User: This site on tRNA-dihydrouridine synthase mixes many basic side chains with a few acids, exposed backbone and nonpolar patches. How does a minibinder satisfy them together?

Target: MPFNLGSYHYPQPVIVLAPMAGVSDLPFRRLCQQNGADYSTAEMISAKPELLHTAYSAARLQFDLDPRYPKIVQLVGGDAALLAEAALLMQAKGADIIDLNMGCPAKTVAKQQAGSALLADLRQVEKILAAVVRAVNIPVTLKTRLGYHDGEPVIAEVARIAEACGIAALAVHGRSRAQRYQGEADYATIAAAKAKTRLPVIANGDIKSAEQAKTLLDRYGFDGIMIGRAALGDPWLFARCQALINGRDIPAAAKNTQIRAHLRDLHQHYGAQATAIARKHLHAYLRPHPDYPALRPAINHAAHLDAQLALIPR

Starting binder: GIADFEYKPELYKNKYDADHDFLAFVEDEDIDFNDDDQELLNFIVALTKDPREAYEEIMKYFGR

Folding the sequences together gives this model.
């Protein structure tokens, strides 16, 4: 179903990059968008004042200036007034979209955020969403997970609340509490919730291939697919998704040229610390190579950009 | 493993760079993180004020 996020128009289901601490920095978001991601979300920021007003928040607000892509900030917190204030600040700093995340998978961490798990208190969910939507002039989206009250999923009620509050789109992580670390995401439950709302619904959770993405869109009619860990070492997954969904051949990619550009972008972005930071990407890029076991020590011991570049096949 | 990470604050411009270096070290382990694991990492990093606190919290869920 076509939908808009402010001035950004999406006539087809979107394929987007999830926010991922340690992975979805500006260099990686730029690379994914260059390779077919419709948009990407910057790494999560706390609305708590002691965390929000730090250099950490400033570092996470670095956006690609390409006007084709919205500047999306993800905020977390449990206090409606603090989240509204943080959202207004992010809008003033140039955000195009505010994304709220209520999908913490661990109860003890959720208590740190809000004093309780947010999905346990749908009145608090409504209060937060209404306050943030009212505070800003830009679209507000919600990322969450399946939740259960007395064995029944609550995502359809969350979607109804989000729609009534003026949320522009919903992204849902489909892992149930019983499947937290094992099994497949429960896309059927997400689809049942989508059927009860006019909101765009984006499916998330362990989507690993273009074929899987297409199957989910065809079978359930989601308005998009959000890719997380599967993009690590494979930013070209987005282009394959776009090609397959549109009935086109998967484009050839100059992958090694792009990996080298990614390494250079990381070193420009982080300076000396880029060597360690790039290592996760090198492992992920090179893991499918038959010689990867022999390359592993060289990846771990590369001390500077030139050594890292030398690891990339011609 | 993860317990071998040495936090050296003088080597980083800020927590963001330190968090990325720490998470790069975590990725060096042979741990197959799924998207739910990544979501947990996102929240832990966002809700702690420095990499030592992030490390201690992450060890509760992913440490041996």
């Amino acid at each position: 179903m076509p939908f808009n996020l402010g001035s950004y128009h999406y006539p087809q289901p979107v394929i987007v990059l999830a926010p991922m601490a340690g992975v979805s920095d500006l260099p990686f978001r730029r690379l994914c968008q260059q390779n077919g991601a419709d948009y990407s979300t910057a790494e999560m920021i706390s609305a708590k004042p002691e965390l929000l007003h730090t250099a950490y928040s400033a570092a996470r607000l670095q956006f690609d200036l390409d006007p084709r892509y919205p500047k999306i900030v993800q905020l977390v917190g449990g206090d409606a007034a603090l989240l509204a204030e943080a959202a207004l600040l992010m809008q003033a700093k140039g955000a195009d979209i505010i994304d709220l995340n209520m999908g913490c998978p661990a109860k003890t961490v959720a208590k740190q955020q809000a004093g309780s798990a947010l999905l346990a208190d749908l009145r608090q969910v409504e209060k937060i969403l209404a306050a943030v939507v009212r505070a800003v002039n830009i679209p507000v989206t919600l990322k969450t997970r399946l939740g259960y009250h007395d064995g029944e999923p609550v995502i359809a009620e969350v979607a109804r609340i989000a729609e009534a509050c003026g949320i522009a789109a919903l992204a849902v992580h489909g892992r149930s509490r019983a499947q937290r670390y094992q099994g497949e995401a429960d896309y059927a439950t997400i689809a049942a919730a989508k059927a009860k709302t006019r909101l765009p619904v984006i499916a998330n959770g362990d989507i690993k291939s273009a074929e899987q993405a297409k199957t989910l869109l065809d079978r359930y009619g989601f308005d998009g697919i959000m890719i997380g860990r599967a993009a690590l070492g494979d930013p070209w997954l987005f282009a394959r998704c776009q090609a397959l969904i549109n009935g086109r051949d998967i484009p050839a990619a100059a992958k090694n040229t792009q990996i080298r550009a990614h390494l250079r972008d990381l070193h420009q972005h982080y300076g000396a610390q880029a060597t360690a930071i790039a290592r996760k990407h090198l492992h992920a890029y090179l893991r499918p190579h038959p010689d990867y076991p022999a390359l592993r020590p060289a990846i771990n011991h590369a001390a500077h950009l030139d050594a890292q570049l030398a690891l990339i096949p011609r | 493993g993860i317990a071998d990470f040495e936090y050296k604050p003088e080597l980083y411009k800020n927590k963001y760079d330190a968090d990325h270096d720490f998470l790069a070290f975590v990725e060096d382990e042979d741990i197959d993180f799924n998207d739910d694991d990544q979501e947990l990492l996102n929240f832990i990093v966002a809700l702690t004020k420095d990499p030592r606190e992030a490390y201690e919290e992450i060890m509760k869920y992913f440490g041996r």

Model: The comparison of variants speaks to that, though every structure and binding effect here is computed rather than measured. Each design places replacements in the incumbent, the best binder so far.

User: Does p.Asn42Ile sort as a stronger binder, a weaker binder or no change?

Model: A far weaker binder, by prediction. Binder Asn42, in helix 2, hydrogen-bonds to the backbone of target Pro19 and Ala21 and rests against Met20 and Met44. Isoleucine's side chain cannot form those bonds, which may explain why no reliable pose emerges.

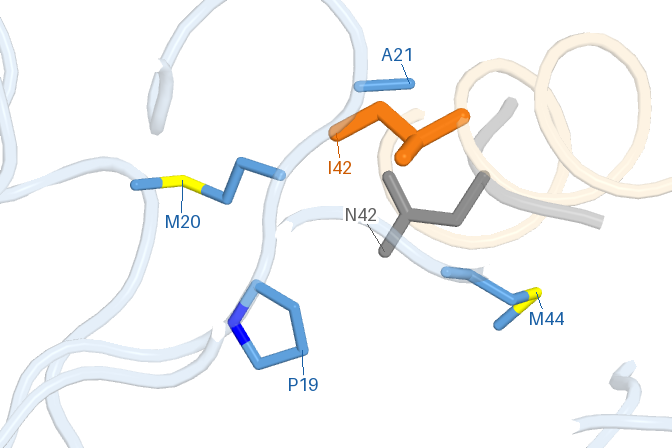
The p.Asn42Ile variant overlaid on the incumbent's pose, with the old side chain gray, the new one orange and target Pro19, Met20, Ala21 and Met44 blue. The close-ups each come from a single predicted structure, whose polar contacts are dashed; the text follows the consensus of the predictions, so the two can differ.

User: How does p.Asp21His/p.Gln38Lys affect the favourability of binding?

Model: Predicted favourability drops steeply, leaving the pose uncertain. Binder Asp21 is peripheral, whereas Gln38 hydrogen-bonds to target Arg229 and the Ala21 backbone. Lysine beside that arginine is plausibly repelled, though the two replacements are not separated.

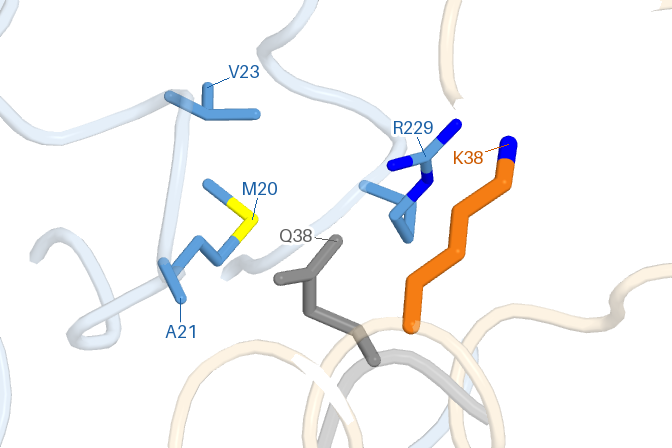
p.Gln38Lys overlaid near target Met20, Ala21 and Arg229.

User: Can p.Asn14Arg/p.Asp37Ile be regarded as beneficial?

Model: No, it is predicted to be detrimental. Binder Arg14 finds no lasting partner. Ile37 settles against target Tyr181, but the binder shifts, and its Tyr16 loses contact with target Ala59 and Arg60. The new packing apparently fails to compensate.

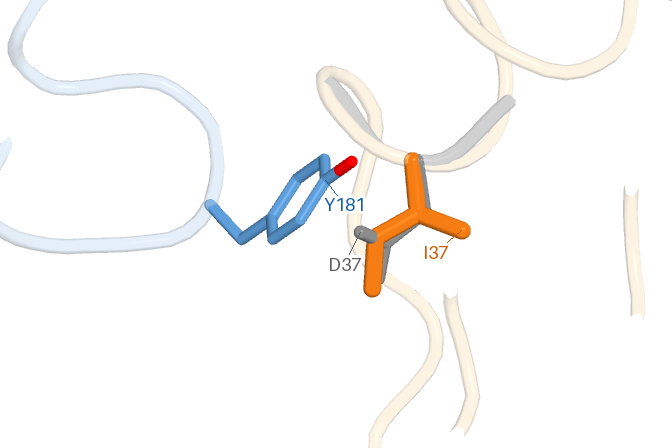
p.Asp37Ile beside target Tyr181.

User: Say what p.Tyr16Glu does to the interaction.

Model: It greatly loosens the modelled interaction, and no dependable pose remains. Binder Tyr16, in helix 1, lies against target Tyr56, Ala59, Arg60 and Tyr270 and hydrogen-bonds to Glu43. Glutamate probably sacrifices the ring's packing while setting one acid against another.

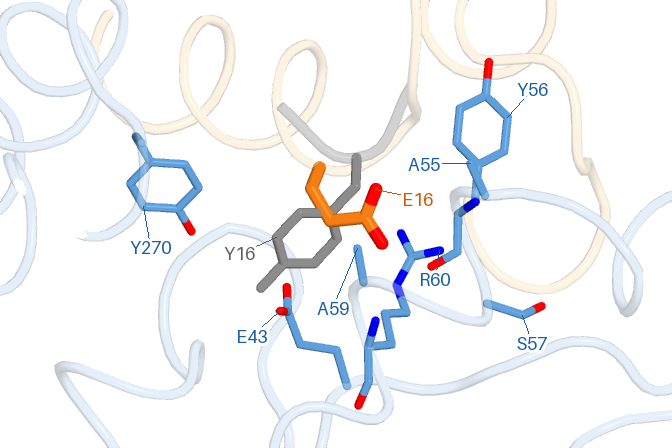
p.Tyr16Glu overlaid among target Glu43, Tyr56, Arg60 and Tyr270.

User: Is p.Leu11Gly/p.Ala46Gly a stronger binder than the incumbent, or a weaker one?

Model: A much weaker one is predicted, with no trustworthy placement. Binder Leu11 only grazes the target, while Ala46 sits on target Met44. Glycines remove side chains and add flexibility, so both packing and fold may suffer.

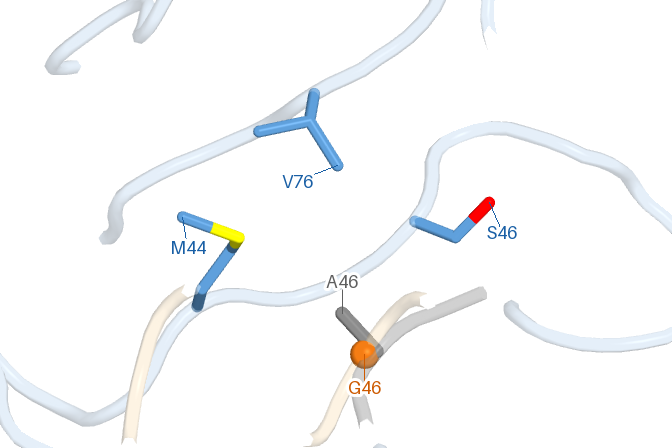
p.Ala46Gly overlaid near target Met44, Ser46 and Val76.

User: Sort p.Asp21Ala: stronger, weaker or no change.

Model: No appreciable change is predicted, so the starting design stays. Binder Asp21 merely brushes target Gln273 and Ala276, and alanine makes no consistent contact. This acid seems dispensable.

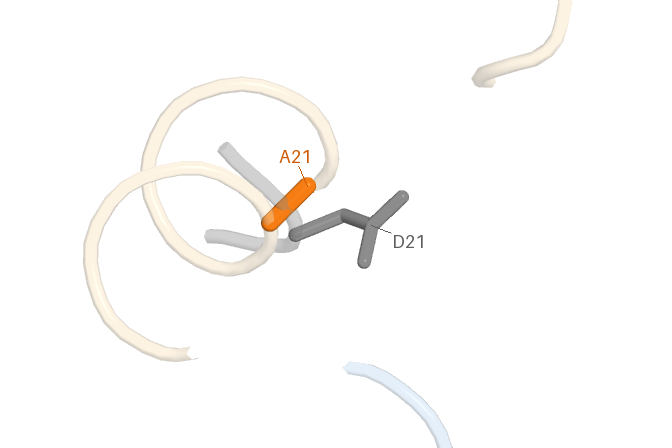
p.Asp21Ala with the incumbent overlaid on the new pose and no target residue close enough to draw.

User: How is the favourability of binding affected by p.Asp28Ile?

Model: It goes up in the prediction, and this design becomes the incumbent. Binder Asp28, in helix 1, forms a salt bridge with target Arg279. Isoleucine instead packs against target His283 and makes a backbone hydrogen bond to Arg296. Binder His20 also gains hydrogen bonds to target Gly22 and Lys280, while it and binder Tyr16 lose theirs to target Glu43. Nonpolar packing and this rearrangement appear to outweigh the lost ion pair.

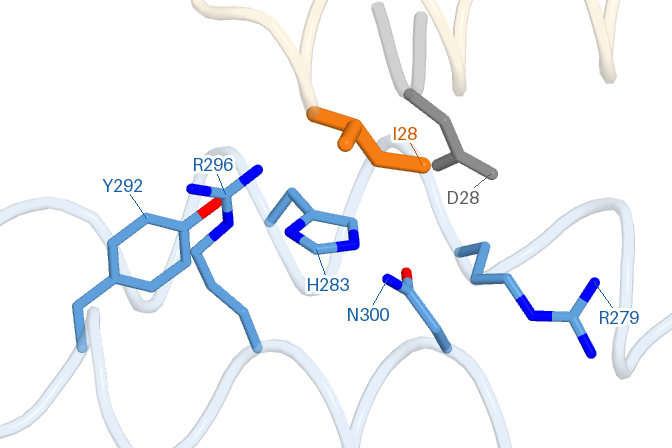
p.Asp28Ile among target Arg279, His283, Arg296 and Asn300.

User: Is p.Asp17Leu/p.Glu57Asn beneficial for engaging the target?

Model: No, it is computed to be severely detrimental, with no convincing pose. Binder Asp17 only skims target Gln273 and Ala276, as binder Glu57 does target Gln112. Such faint contacts do not explain the loss.

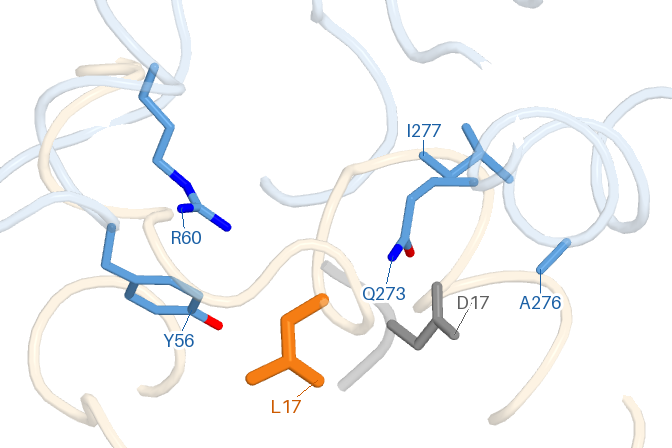
p.Asp17Leu overlaid near target Gln273, Ala276 and Ile277.

User: What does p.Asp19Val/p.Lys49Ser do to the interaction?

Model: It greatly tightens the predicted interaction, and both replacements join Ile28 in the incumbent. Binder Asp19 pairs with target Arg60 but also sits near the acid Glu43. Valine lightly touches target Ala21 and Gly22. In the binder's loop, Lys49 and its serine successor both make only glancing contact. Relief of charge repulsion is a plausible cause, but neither replacement can take sole credit.

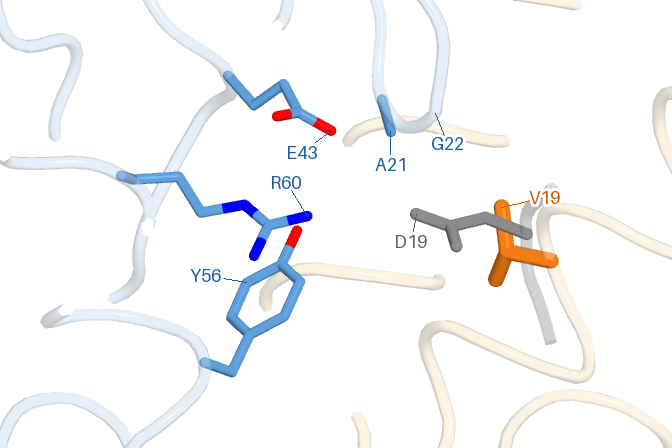
p.Asp19Val near target Ala21, Gly22, Glu43 and Arg60.

User: Which describes p.Leu23Phe/p.Asp30Thr, stronger or weaker?

Model: Far weaker, as modelled. Binder Leu23 fits against target Gly22 and Lys280, whereas phenylalanine hardly engages Lys280. Binder Thr30 makes a backbone hydrogen bond to target Arg229 but lacks aspartate's salt bridge to Arg287. Either loss could matter.

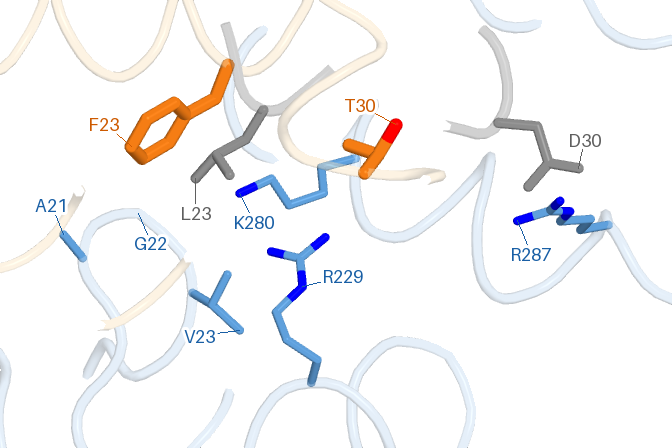
p.Leu23Phe/p.Asp30Thr with target Gly22, Arg229, Lys280 and Arg287.

User: Which bin takes p.Glu39Asp/p.Leu47Met: stronger, weaker or no change?

Model: Essentially no predicted change, so neither is kept. Binder Asp39 retains the salt bridge to target Lys143 without glutamate's contacts to Asn101 and Pro105. Binder Met47 packs against target Lys48, where leucine has only light contacts. Keeping the charge may be what counts.

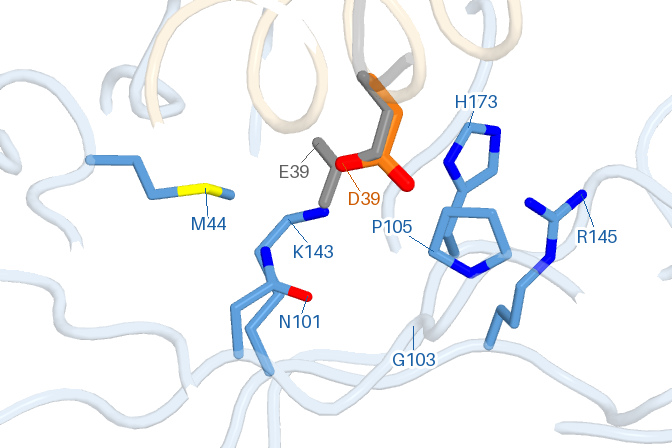
p.Glu39Asp near target Asn101, Pro105 and Lys143.

User: What happens to the favourability of binding with p.Asp36Arg/p.Thr48Tyr?

Model: It is predicted to fall sharply. Binder Asp36 forms salt bridges with target Arg145 and Arg180, while binder Thr48 is marginal. Neither new side chain holds a contact, and the pose moves. Reversing a charge among arginines is the likelier cause, though it is not isolated.

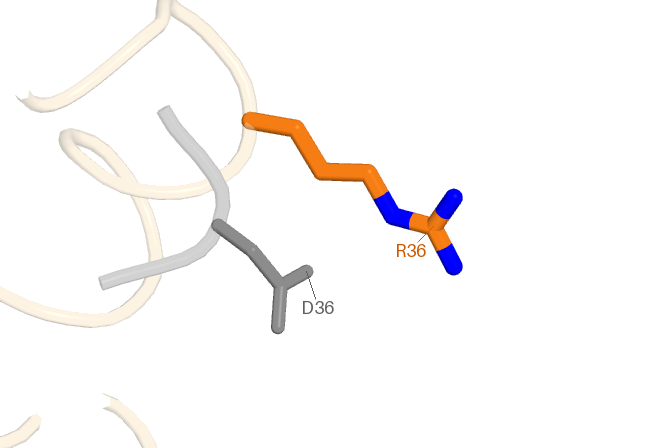
p.Asp36Arg with the incumbent overlaid on the new pose and no target residue within drawing range.

User: Does p.Leu40Tyr count as beneficial?

Model: No, it is predicted to be inconsequential, and leucine stays. Both side chains meet target Pro105, with tyrosine trading Val109 for Arg180. Gains and losses elsewhere seem to balance.

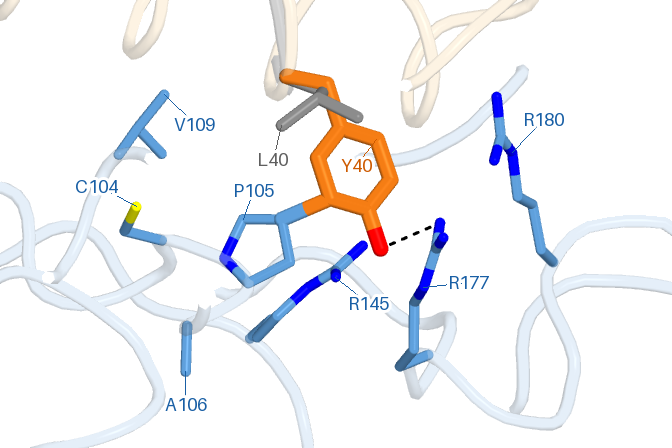
p.Leu40Tyr beside target Pro105, Val109 and Arg180.

User: Say what p.Asp35His does to the interaction.

Model: It drastically loosens the computed interaction, leaving no credible pose. Binder Asp35, at the start of helix 2, hydrogen-bonds to the backbone of target Asp206 and Arg229 despite the like charge of Asp206. A histidine ring probably cannot fit that compact network.

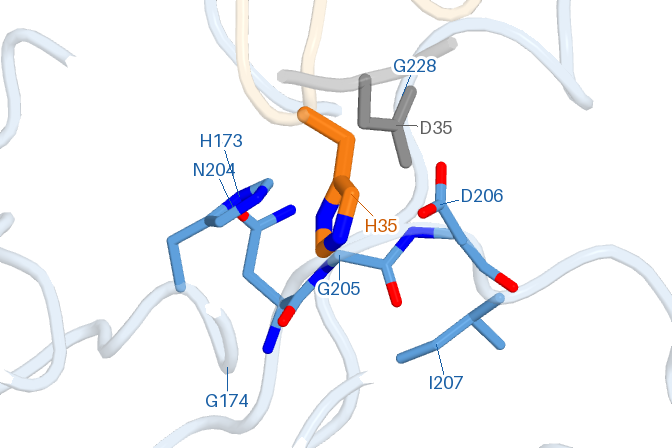
p.Asp35His overlaid near target Gly205, Asp206 and Gly228.

User: Is p.Glu57Gln stronger or weaker than the incumbent?

Model: Neither; it is expected to bind about equally and is not kept. In binder helix 3, glutamate just reaches target Val109 and glutamine just reaches Gln112, so this charge seems to matter little.

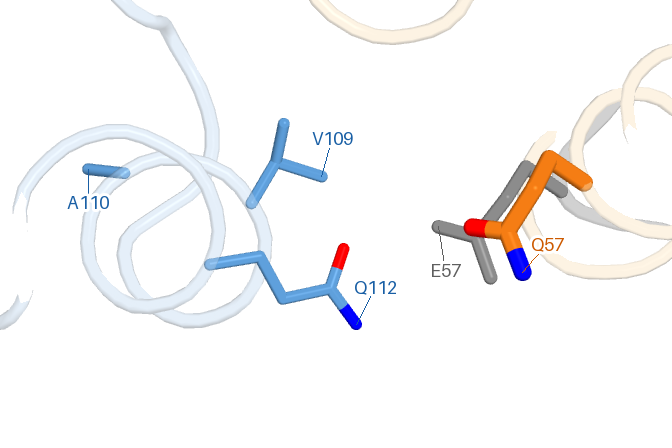
p.Glu57Gln near target Val109, Ala110 and Gln112.

User: Sort p.Leu47Thr as stronger, weaker or no change.

Model: No real change is predicted, and the incumbent stands. Binder Leu47 loosely borders several target residues, and threonine still grazes Leu51 and Val76. There is apparently little packing to lose.

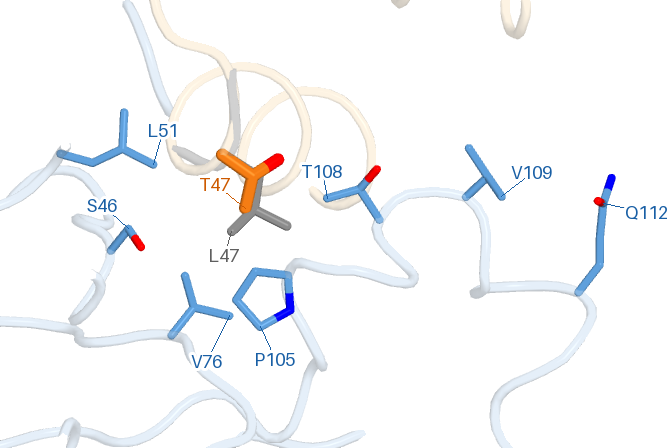
p.Leu47Thr near target Leu51, Val76 and Val109.

User: Which design is best overall?

Model: The one carrying p.Asp19Val/p.Asp28Ile/p.Lys49Ser, predicted to bind far better than the start: GIADFEYKPELYKNKYDAVHDFLAFVEIEDIDFNDDDQELLNFIVALTSDPREAYEEIMKYFGR

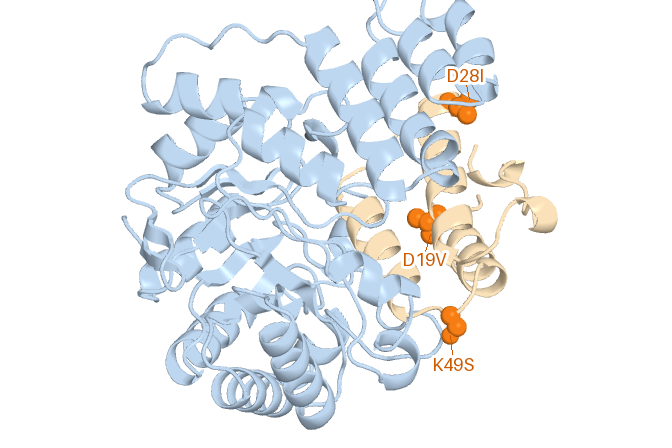
The final complex, with the target pale blue, the binder pale orange and side chains differing from the start as orange spheres.

User: What does this target want from a binder?

Model: Along binder helix 2, the predictions favor compact hydrogen-bonding side chains against the target backbone: Asp35, Asn42 and probably Gln38. Acids at binder positions 36 and 39 appear to suit the basic residues opposite. Binder Phe43 and Ala46 cover target Met44, though neither is varied alone.

Along binder helix 1 and the following loop, they favor aromatic Tyr16 and nonpolar Ile28. Paired replacements also support keeping Leu23 and Asp30, and using uncharged Val19 together with the more distant Ser49. Binder positions 21, 40, 47 and 57 each tolerate some change.

The predictions argue against losing backbone hydrogen bonds, introducing glycines, or pointing positive charges at the target's arginines. Basic as the site is, they also suggest keeping acids away from target Glu43.